# Substitutions in a minibinder against a DUF1569 domain-containing protein

The surface this binder covers on its target, a DUF1569 domain-containing protein, is a helical stretch of hydrophobic side chains and lysines, together with neighbouring loops. The binder has 76 residues and three helices.

Target sequence: MNSLFNTDTQADIIKRINNLHEKSQPKWGTMDVGQMLTHCQKPLEVANGNLELNTQIGFAKKLMFKLFKPVMYNDKPWQKNLGTVKEFRITDTHEFHAEKDKLVHIINEFSTKKNKQDWPAHPMFGTFNTEQWGKMQYKHLDHHLTQFGV

Starting binder: SKAASRAKIIRLFKRAVANPYDPDIVQEFVDYVLEQDEVFALDDEEVEVEEEEATDEEQDNLNSLLNAFMKKMGYQ

In silico complex, binder last:
Amino acid sequence: MNSLFNTDTQADIIKRINNLHEKSQPKWGTMDVGQMLTHCQKPLEVANGNLELNTQIGFAKKLMFKLFKPVMYNDKPWQKNLGTVKEFRITDTHEFHAEKDKLVHIINEFSTKKNKQDWPAHPMFGTFNTEQWGKMQYKHLDHHLTQFGV
Amino acid sequence: SKAASRAKIIRLFKRAVANPYDPDIVQEFVDYVLEQDEVFALDDEEVEVEEEEATDEEQDNLNSLLNAFMKKMGYQ
């Protein structure tokens, strides 16, 4: 239903990002707001072709992640404290204003790709079509913005 | 064999989706996947999964189960 390719949805996401401030506190989890902003960029960088992760996962994990693929794009919100792949985990300090500006920019860049047909594979879940990418990016952003009370 | 591993992983997955709050059923699924991951660690062959329609309840259960699995694997 909600997709980052929808103009109203994108505008709402950007408005929520602009409601963050340097001292925004998470309702759960261990990231500070700067780390969260950097973390949110990672799946967008993958989708835009700007980040390639050569994660080697074997047969059993590939099967497992494919069985769970619908979680990434269905209409059900993710649970609080849902884990992330270690390649997207952010543990160092990141400056709030710079990361906010980067996130807004990459969201705007991603939204221009509504007609893209040749998406990179997600490092864990494999191939998503355009509709699924739009839904997944929204869910990811909504999850972390909600985590920070916006 | 991979065929037996696939069949059991899918069977345990379906049981865990149906019983997402039973810790023994969930643990059996997670442990078996991790065990089979070690057995087939170097296998990079593509894996195909049939898409099945899930009820709203099953979709909620998928979310719970994935979170449990991610935590067991140390994905934070």

Every structure and outcome here is a computational prediction, and none is a lab measurement. Each mutant is compared with the parent sequence, meaning the best design so far, and substitutions are always in the binder.

## Phe13 to Met, Phe40 to Tyr

With Phe13 to Met and Phe40 to Tyr, the mutant is predicted to bind about as strongly as the starting sequence. In helix 1, Phe13 lies against target Leu67 and Phe68, whereas methionine holds only Leu67. In helix 2, Tyr40 preserves the aromatic contact with target Phe59. Small gains elsewhere may offset the lost packing. Neither substitution is kept.

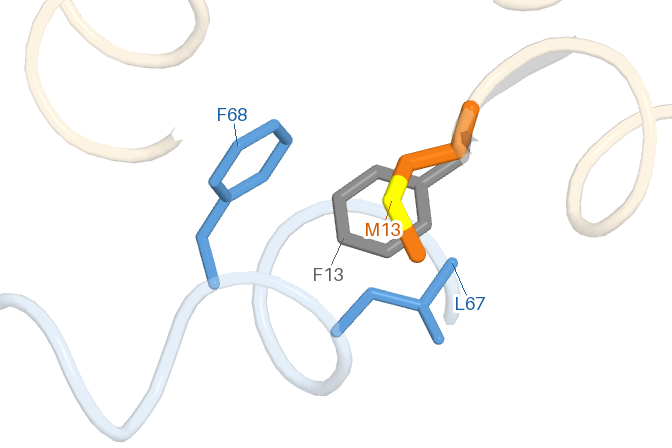
Phe13 to Met beside target Leu67 and Phe68, with the old side chain gray, the new one orange and target residues blue. Each close-up shows one of several predicted models, with close polar atoms joined by dashes; the text follows the consensus of the predictions, so the two can differ.

## Leu62 to Gln, Ser64 to Ile

Leu62 to Gln with Ser64 to Ile outperforms the parent sequence in the prediction. Both sit in helix 3. Gln62 gives up leucine's packing against target Phe68, and Ile64 cannot make serine's hydrogen bond to target Gln79. Elsewhere, binder Phe29 reaches target Met64 and binder Asp56 forms a salt bridge with target Lys76. The local contacts do not explain the gain, but both substitutions carry forward.

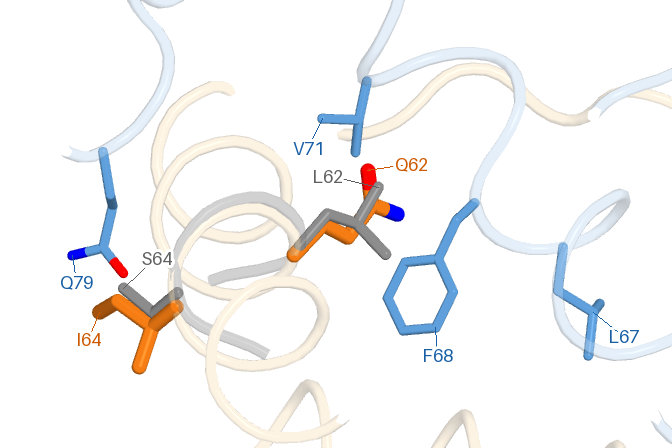
Leu62 to Gln and Ser64 to Ile, with target Phe68, Val71 and Gln79.

## Gln36 to His, Asp56 to Asn

When Gln36 to His and Asp56 to Asn are introduced, predicted binding is essentially unchanged. Position 36, in helix 2, only grazes target Ala60 either way. In helix 3, Asn56 replaces the salt bridge to target Lys76 with a hydrogen bond, suggesting that a neutral polar partner suffices here. The parent sequence stays.

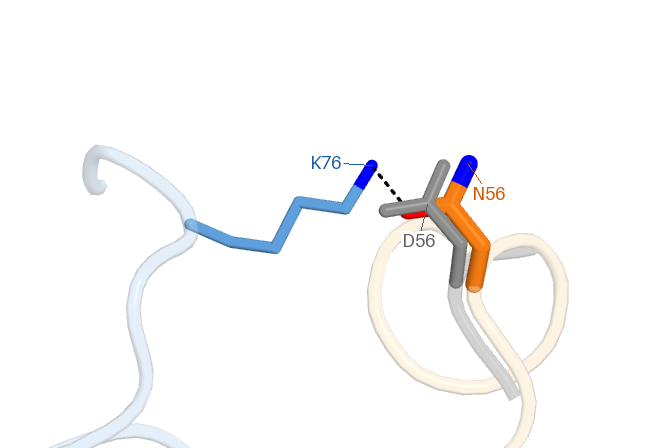
Asp56 to Asn beside target Lys76.

## Ser5 to Phe, Ile9 to Phe

Against the parent sequence, Ser5 to Phe with Ile9 to Phe is computed to be worse. Phe5 covers target Phe59, Ala60 and Leu63, where serine hardly reaches. Phe9 keeps target Leu63 and trades Ala60 for Met64 and Leu67. However, binder Arg6 and Phe29 lose their packing, so the added rings on helix 1 may crowd their neighbours. The pair is dropped.

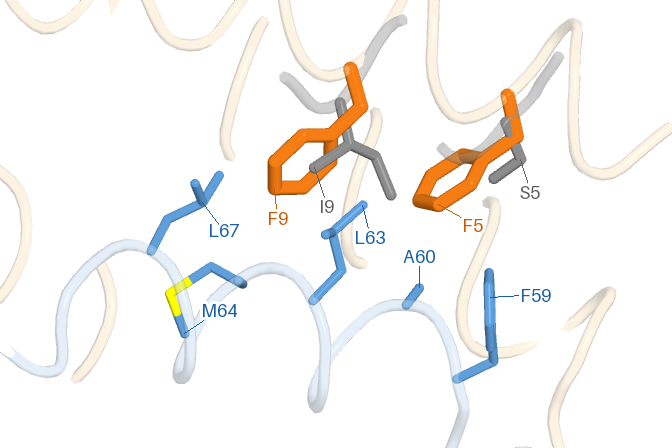
Ser5 to Phe and Ile9 to Phe, with target Phe59, Leu63, Met64 and Leu67.

## Asn63 to Tyr, Gln76 to Tyr

Asn63 to Tyr and Gln76 to Tyr lower the binder's expected affinity. In helix 3, Asn63 hydrogen-bonds to the backbone of target Pro77. Tyrosine instead bonds to the target's Gln79 backbone and lies against Trp78, Gln79 and Leu82. The previously loose binder terminus now engages target Asn81, Leu82 and Gly83. This loop may accommodate bulky rings poorly despite the added contacts, and neither is kept.

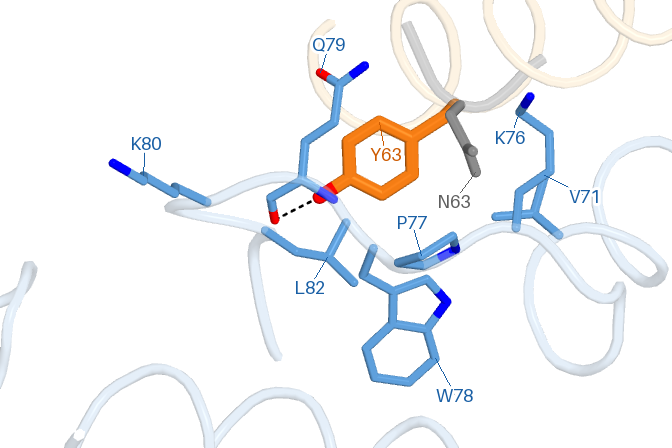
Asn63 to Tyr near target Pro77, Trp78, Gln79 and Leu82.

## Asn67 to Gln, Phe69 to Trp

The mutant carrying Asn67 to Gln and Phe69 to Trp is predicted to bind about as well as the parent sequence. In helix 3, Gln67 keeps the hydrogen bond to target Gln79 and reaches the Lys80 backbone, but leaves Leu82. Trp69 retains target Met64 and adds Phe65, which binder Met70 loses. This looks like an even trade, and the parent sequence stands.

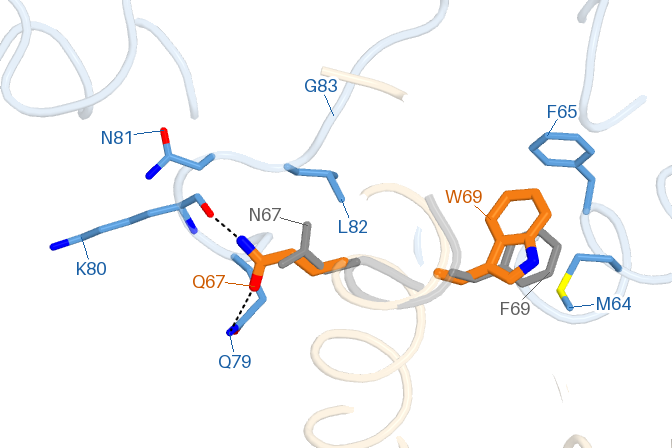
Asn67 to Gln and Phe69 to Trp, with target Met64, Phe65, Gln79 and Lys80.

## Leu66 to Ile, Phe69 to Asn

Leu66 to Ile with Phe69 to Asn falls far below the parent sequence in modelled binding. Ile66 still meets target Phe68 and Val71 but loses Leu82. Asn69 abandons target Met64 and finds no stable partner. A polar amide facing this greasy surface is a plausible cost, as is a β-branched residue within helix 3, though the two cannot be separated. Both are discarded.

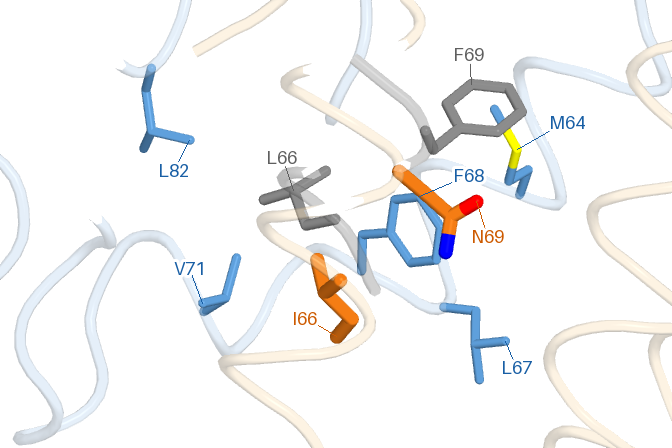
Leu66 to Ile and Phe69 to Asn, with target Met64, Phe68, Val71 and Leu82.

## Phe13 to Ala, Leu65 to Phe

When Phe13 to Ala and Leu65 to Phe go in, computed binding stays about level. Ala13 loses target Leu67 but keeps Phe68, which binder position 65 contacts with either side chain. Binder Val17 also reaches that ring, perhaps compensating for the smaller alanine. The parent sequence is retained.

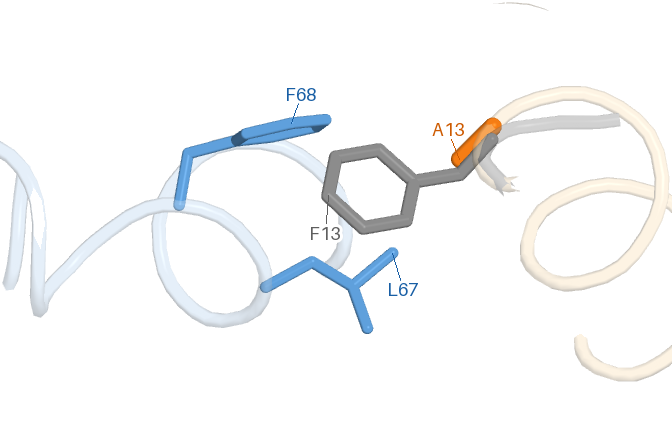
Phe13 to Ala beside target Leu67 and Phe68.

## Asp44 to Tyr, Val47 to Thr

Compared with the parent sequence, Asp44 to Tyr plus Val47 to Thr is predicted to be equivalent. Both lie in the binder's long loop. Tyr44 adds packing against target Gln56, Ile57 and Gly58, while Thr47 keeps target Phe59 and Leu63 but loses Lys62. Their backbone hydrogen bonds to target Lys62 and Lys66 persist, which may explain the tolerance. Neither carries forward.

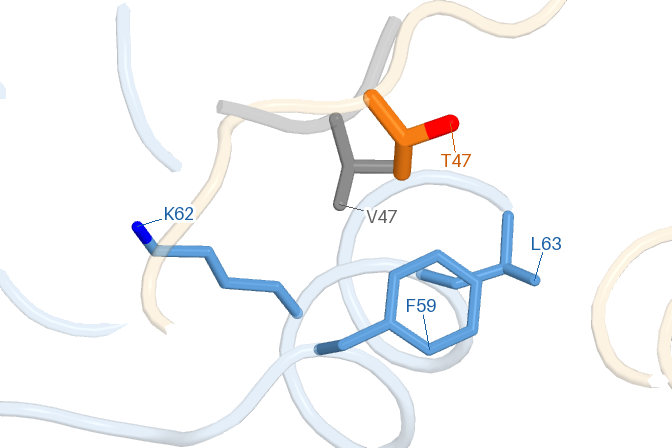
Val47 to Thr beside target Phe59, Lys62 and Leu63.

## Arg6 to Ile, Ala41 to Gly

Arg6 to Ile and Ala41 to Gly raise the binder's predicted affinity. In helix 1, arginine contacts only target Leu63, while isoleucine covers Phe59 too. Just after helix 2, Ala41 merely brushes target Gly58, whereas Gly41 makes a main-chain hydrogen bond with target Phe59. A nonpolar side chain probably suits this patch, and glycine's flexibility may let the backbones meet. Both join the parent sequence.

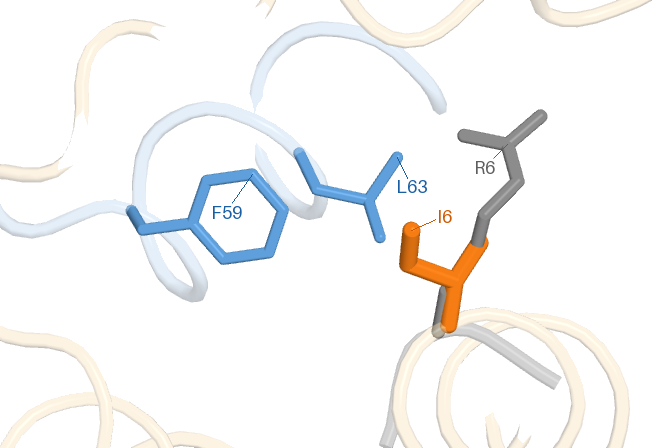
Arg6 to Ile beside target Phe59 and Leu63.

## Gln62 to Met, Gln76 to Thr

With Gln62 to Met and Gln76 to Thr, the mutant is expected to bind about as tightly as the parent sequence. Neither glutamine makes much contact. Met62 settles against target Phe68, Pro70 and Val71, and Thr76 hydrogen-bonds to target Arg89. Binder Asn63 meanwhile loses its bond to target Pro77, possibly cancelling those gains. The pair is not adopted.

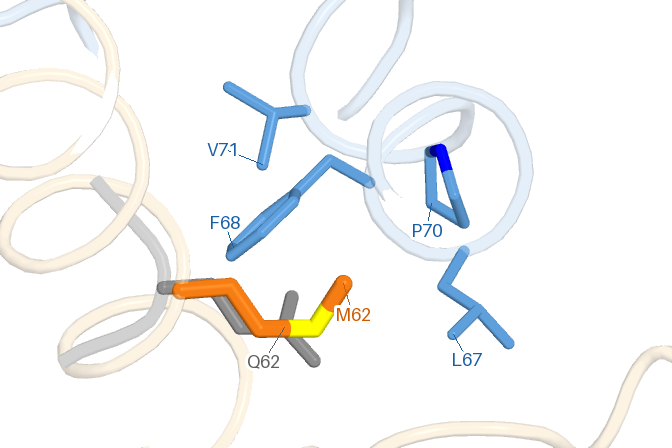
Gln62 to Met beside target Phe68, Pro70 and Val71.

## Leu65 to Met, Lys71 to Gln

Leu65 to Met with Lys71 to Gln roughly matches the parent sequence in the prediction. In helix 3, methionine takes over leucine's hydrophobic contact with target Phe68, and binder position 71 has no lasting target partner before or after. That fits a conservative exchange, and the parent sequence stays.

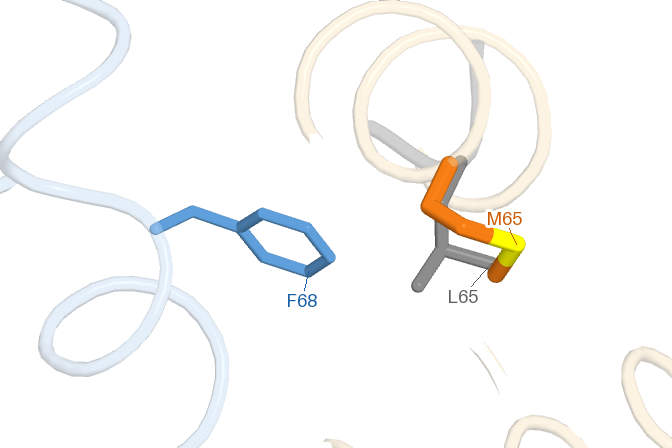
Leu65 to Met beside target Phe68.

## Gln59 to Tyr, Asn63 to Met

When Gln59 to Tyr and Asn63 to Met are introduced, predicted binding is greatly weakened. Where Gln59 simply rests against target Lys76, tyrosine adds Val71, Asn74 and bonds to the target backbone. Met63 exchanges the hydrogen bond to target Pro77 for broader packing. Binder Asp60 also loses its salt bridge to target Lys76. Larger residues may disrupt this polar arrangement, and both are rejected.

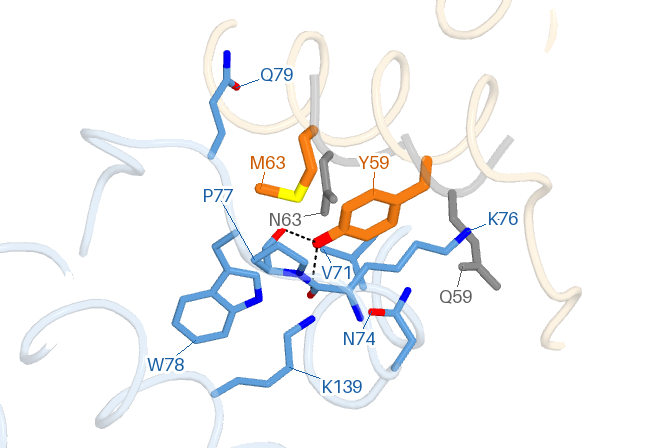
Gln59 to Tyr and Asn63 to Met, with target Val71, Lys76, Pro77 and Trp78.

## Ile10 to Lys, Phe13 to Tyr

Set against the parent sequence, Ile10 to Lys with Phe13 to Tyr is computed to be about equal. Lys10 largely surrenders isoleucine's contact with target Leu67. Tyr13 keeps the ring against target Leu67 and Phe68 and adds a hydrogen bond to the Leu67 backbone, which may balance the loss. Neither is retained.

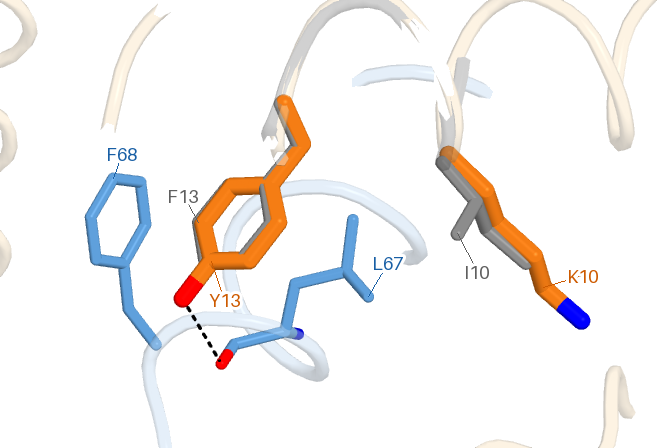
Ile10 to Lys and Phe13 to Tyr, with target Leu67 and Phe68.

## Phe40 to Tyr, Phe69 to Leu

Phe40 to Tyr and Phe69 to Leu make for a stronger binder in the prediction. Position 40 stays against target Phe59. Leu69 keeps target Met64 and switches from Phe65 to Phe68, while binder Met73 gains target Met64. Leucine may fit better here, particularly as Tyr40 appears in an earlier neutral pair, but neither substitution is tested alone. Both carry forward.

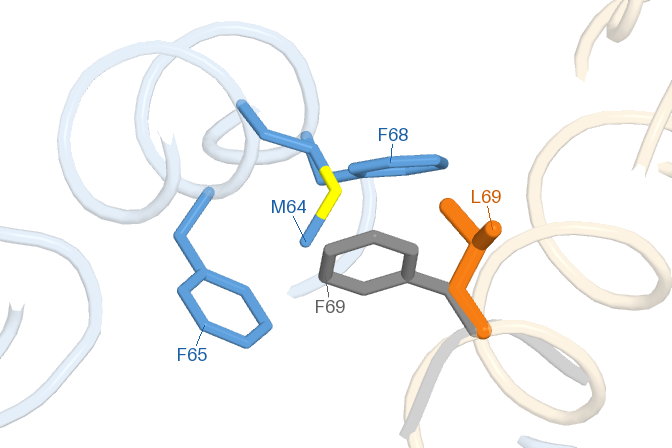
Phe69 to Leu beside target Met64, Phe65 and Phe68.

## Ile6 to Trp, Asp60 to Gln

The mutant with Ile6 to Trp and Asp60 to Gln is predicted to bind more weakly than the parent sequence. Despite its size, Trp6 loses target Phe59 and holds only Leu63. In helix 3, neutral Gln60 forfeits the salt bridge to target Lys76 and just skims Gln79. Either loss could matter, and the pair is dropped.

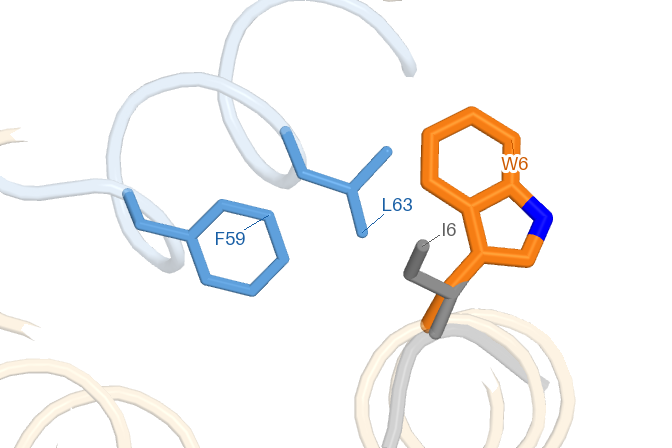
Ile6 to Trp beside target Phe59 and Leu63.

## Asp44 to Tyr, Glu48 to Tyr

Asp44 to Tyr with Glu48 to Tyr stands level with the parent sequence in modelled binding. Tyr44 turns a marginal contact into packing against target Ile57, Phe59 and Lys62, plus a bond to the Ile57 backbone. Tyr48 loses glutamate's faint contact with target Lys66. Binder Asp43 and Val47 both release target Phe59, so the loop seems only to redistribute its contacts. Neither is kept.

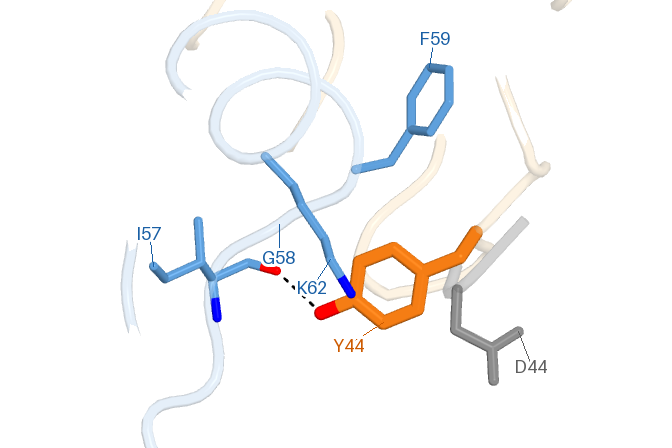
Asp44 to Tyr beside target Ile57, Gly58, Phe59 and Lys62.

## Asp37 to Ser, Leu69 to Phe

When Asp37 to Ser and Leu69 to Phe are introduced, expected binding drops sharply. From helix 2, Asp37 hydrogen-bonds to the backbone of target Phe59, Ala60 and Lys61, where a carboxylate suits the exposed amides at a helix start. Serine only rests against target Lys61, and binder Gly41 loses its backbone bond too. Phe69 keeps target Met64 but gives up Phe68. The lost hydrogen bonds probably matter, although the reversion may contribute. Both are discarded.

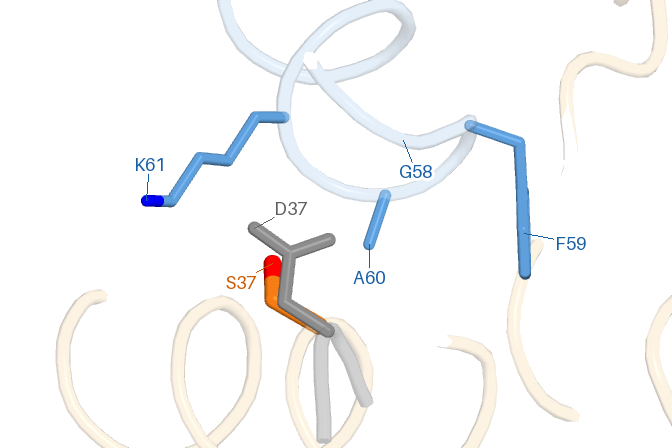
Asp37 to Ser beside target Gly58, Phe59, Ala60 and Lys61.

## Leu65 to Trp, Gln76 to Trp

Relative to the parent sequence, Leu65 to Trp with Gln76 to Trp is predicted to be far worse. Trp65 still contacts target Phe68, while Trp76 leaves target Arg89 for Leu82, Gly83 and Val85. Binder Leu66 loses target Phe65 and Phe125, and binder Met70 loses target Leu82, suggesting that the large rings unseat helix 3. The parent sequence stays.

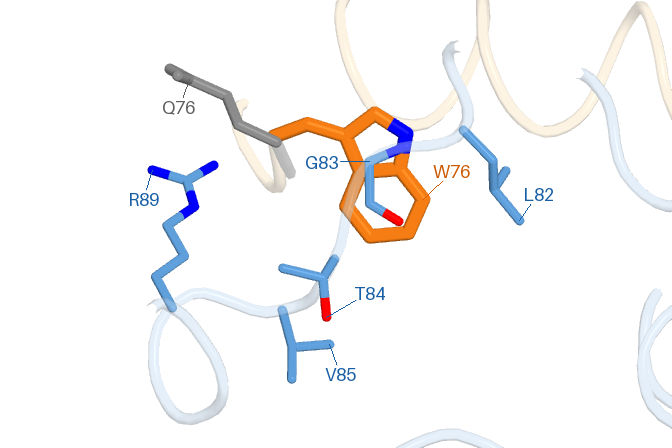
Gln76 to Trp beside target Leu82, Gly83, Val85 and Arg89.

## What this target wants from a binder

The best design overall combines Arg6 to Ile, Phe40 to Tyr, Ala41 to Gly, Leu62 to Gln, Ser64 to Ile and Phe69 to Leu. It ranks far above the start in the predictions, with a confidently modelled interface.

Final binder: SKAASIAKIIRLFKRAVANPYDPDIVQEFVDYVLEQDEVYGLDDEEVEVEEEEATDEEQDNQNILLNALMKKMGYQ

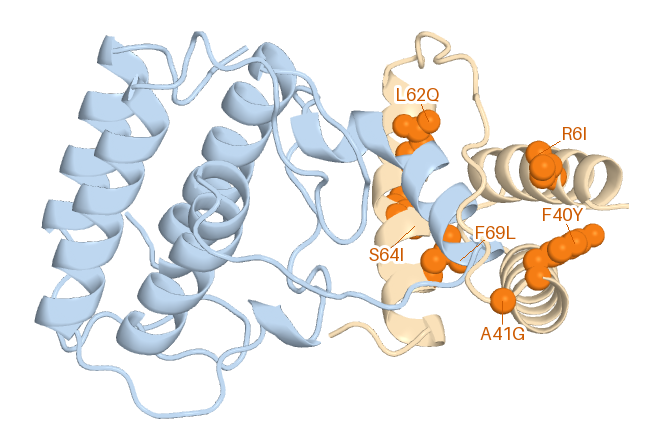
The final complex, with the target pale blue, the binder pale orange and side chains that differ from the start as orange spheres.

The predictions favor medium-sized hydrophobic side chains along the target helix. Binder Ile6 and Ile9 cover target Phe59, Ala60 and Leu63, while binder Leu65, Leu66 and Leu69 cover target Met64, Phe65 and Phe68. An aromatic ring at binder position 40 also meets target Phe59.

Around that core, they favor binder Asp37 and Gly41 bonding to the start of the target helix, an acid at binder position 60 facing target Lys76, and a small amide at binder position 63 beside the target's Pro77 backbone. Binder positions 13 and 44 appear tolerant.

Since every substitution comes paired, the cautions are inferences. Avoid large rings at binder positions 5, 6, 9, 59 and 76, extra bulk at 63, a polar residue at 69, and removal of the carboxylates at 37 and 60. Several mutants gain contacts at the substituted site yet have weaker predicted binding, so always check what the neighbouring residues lose.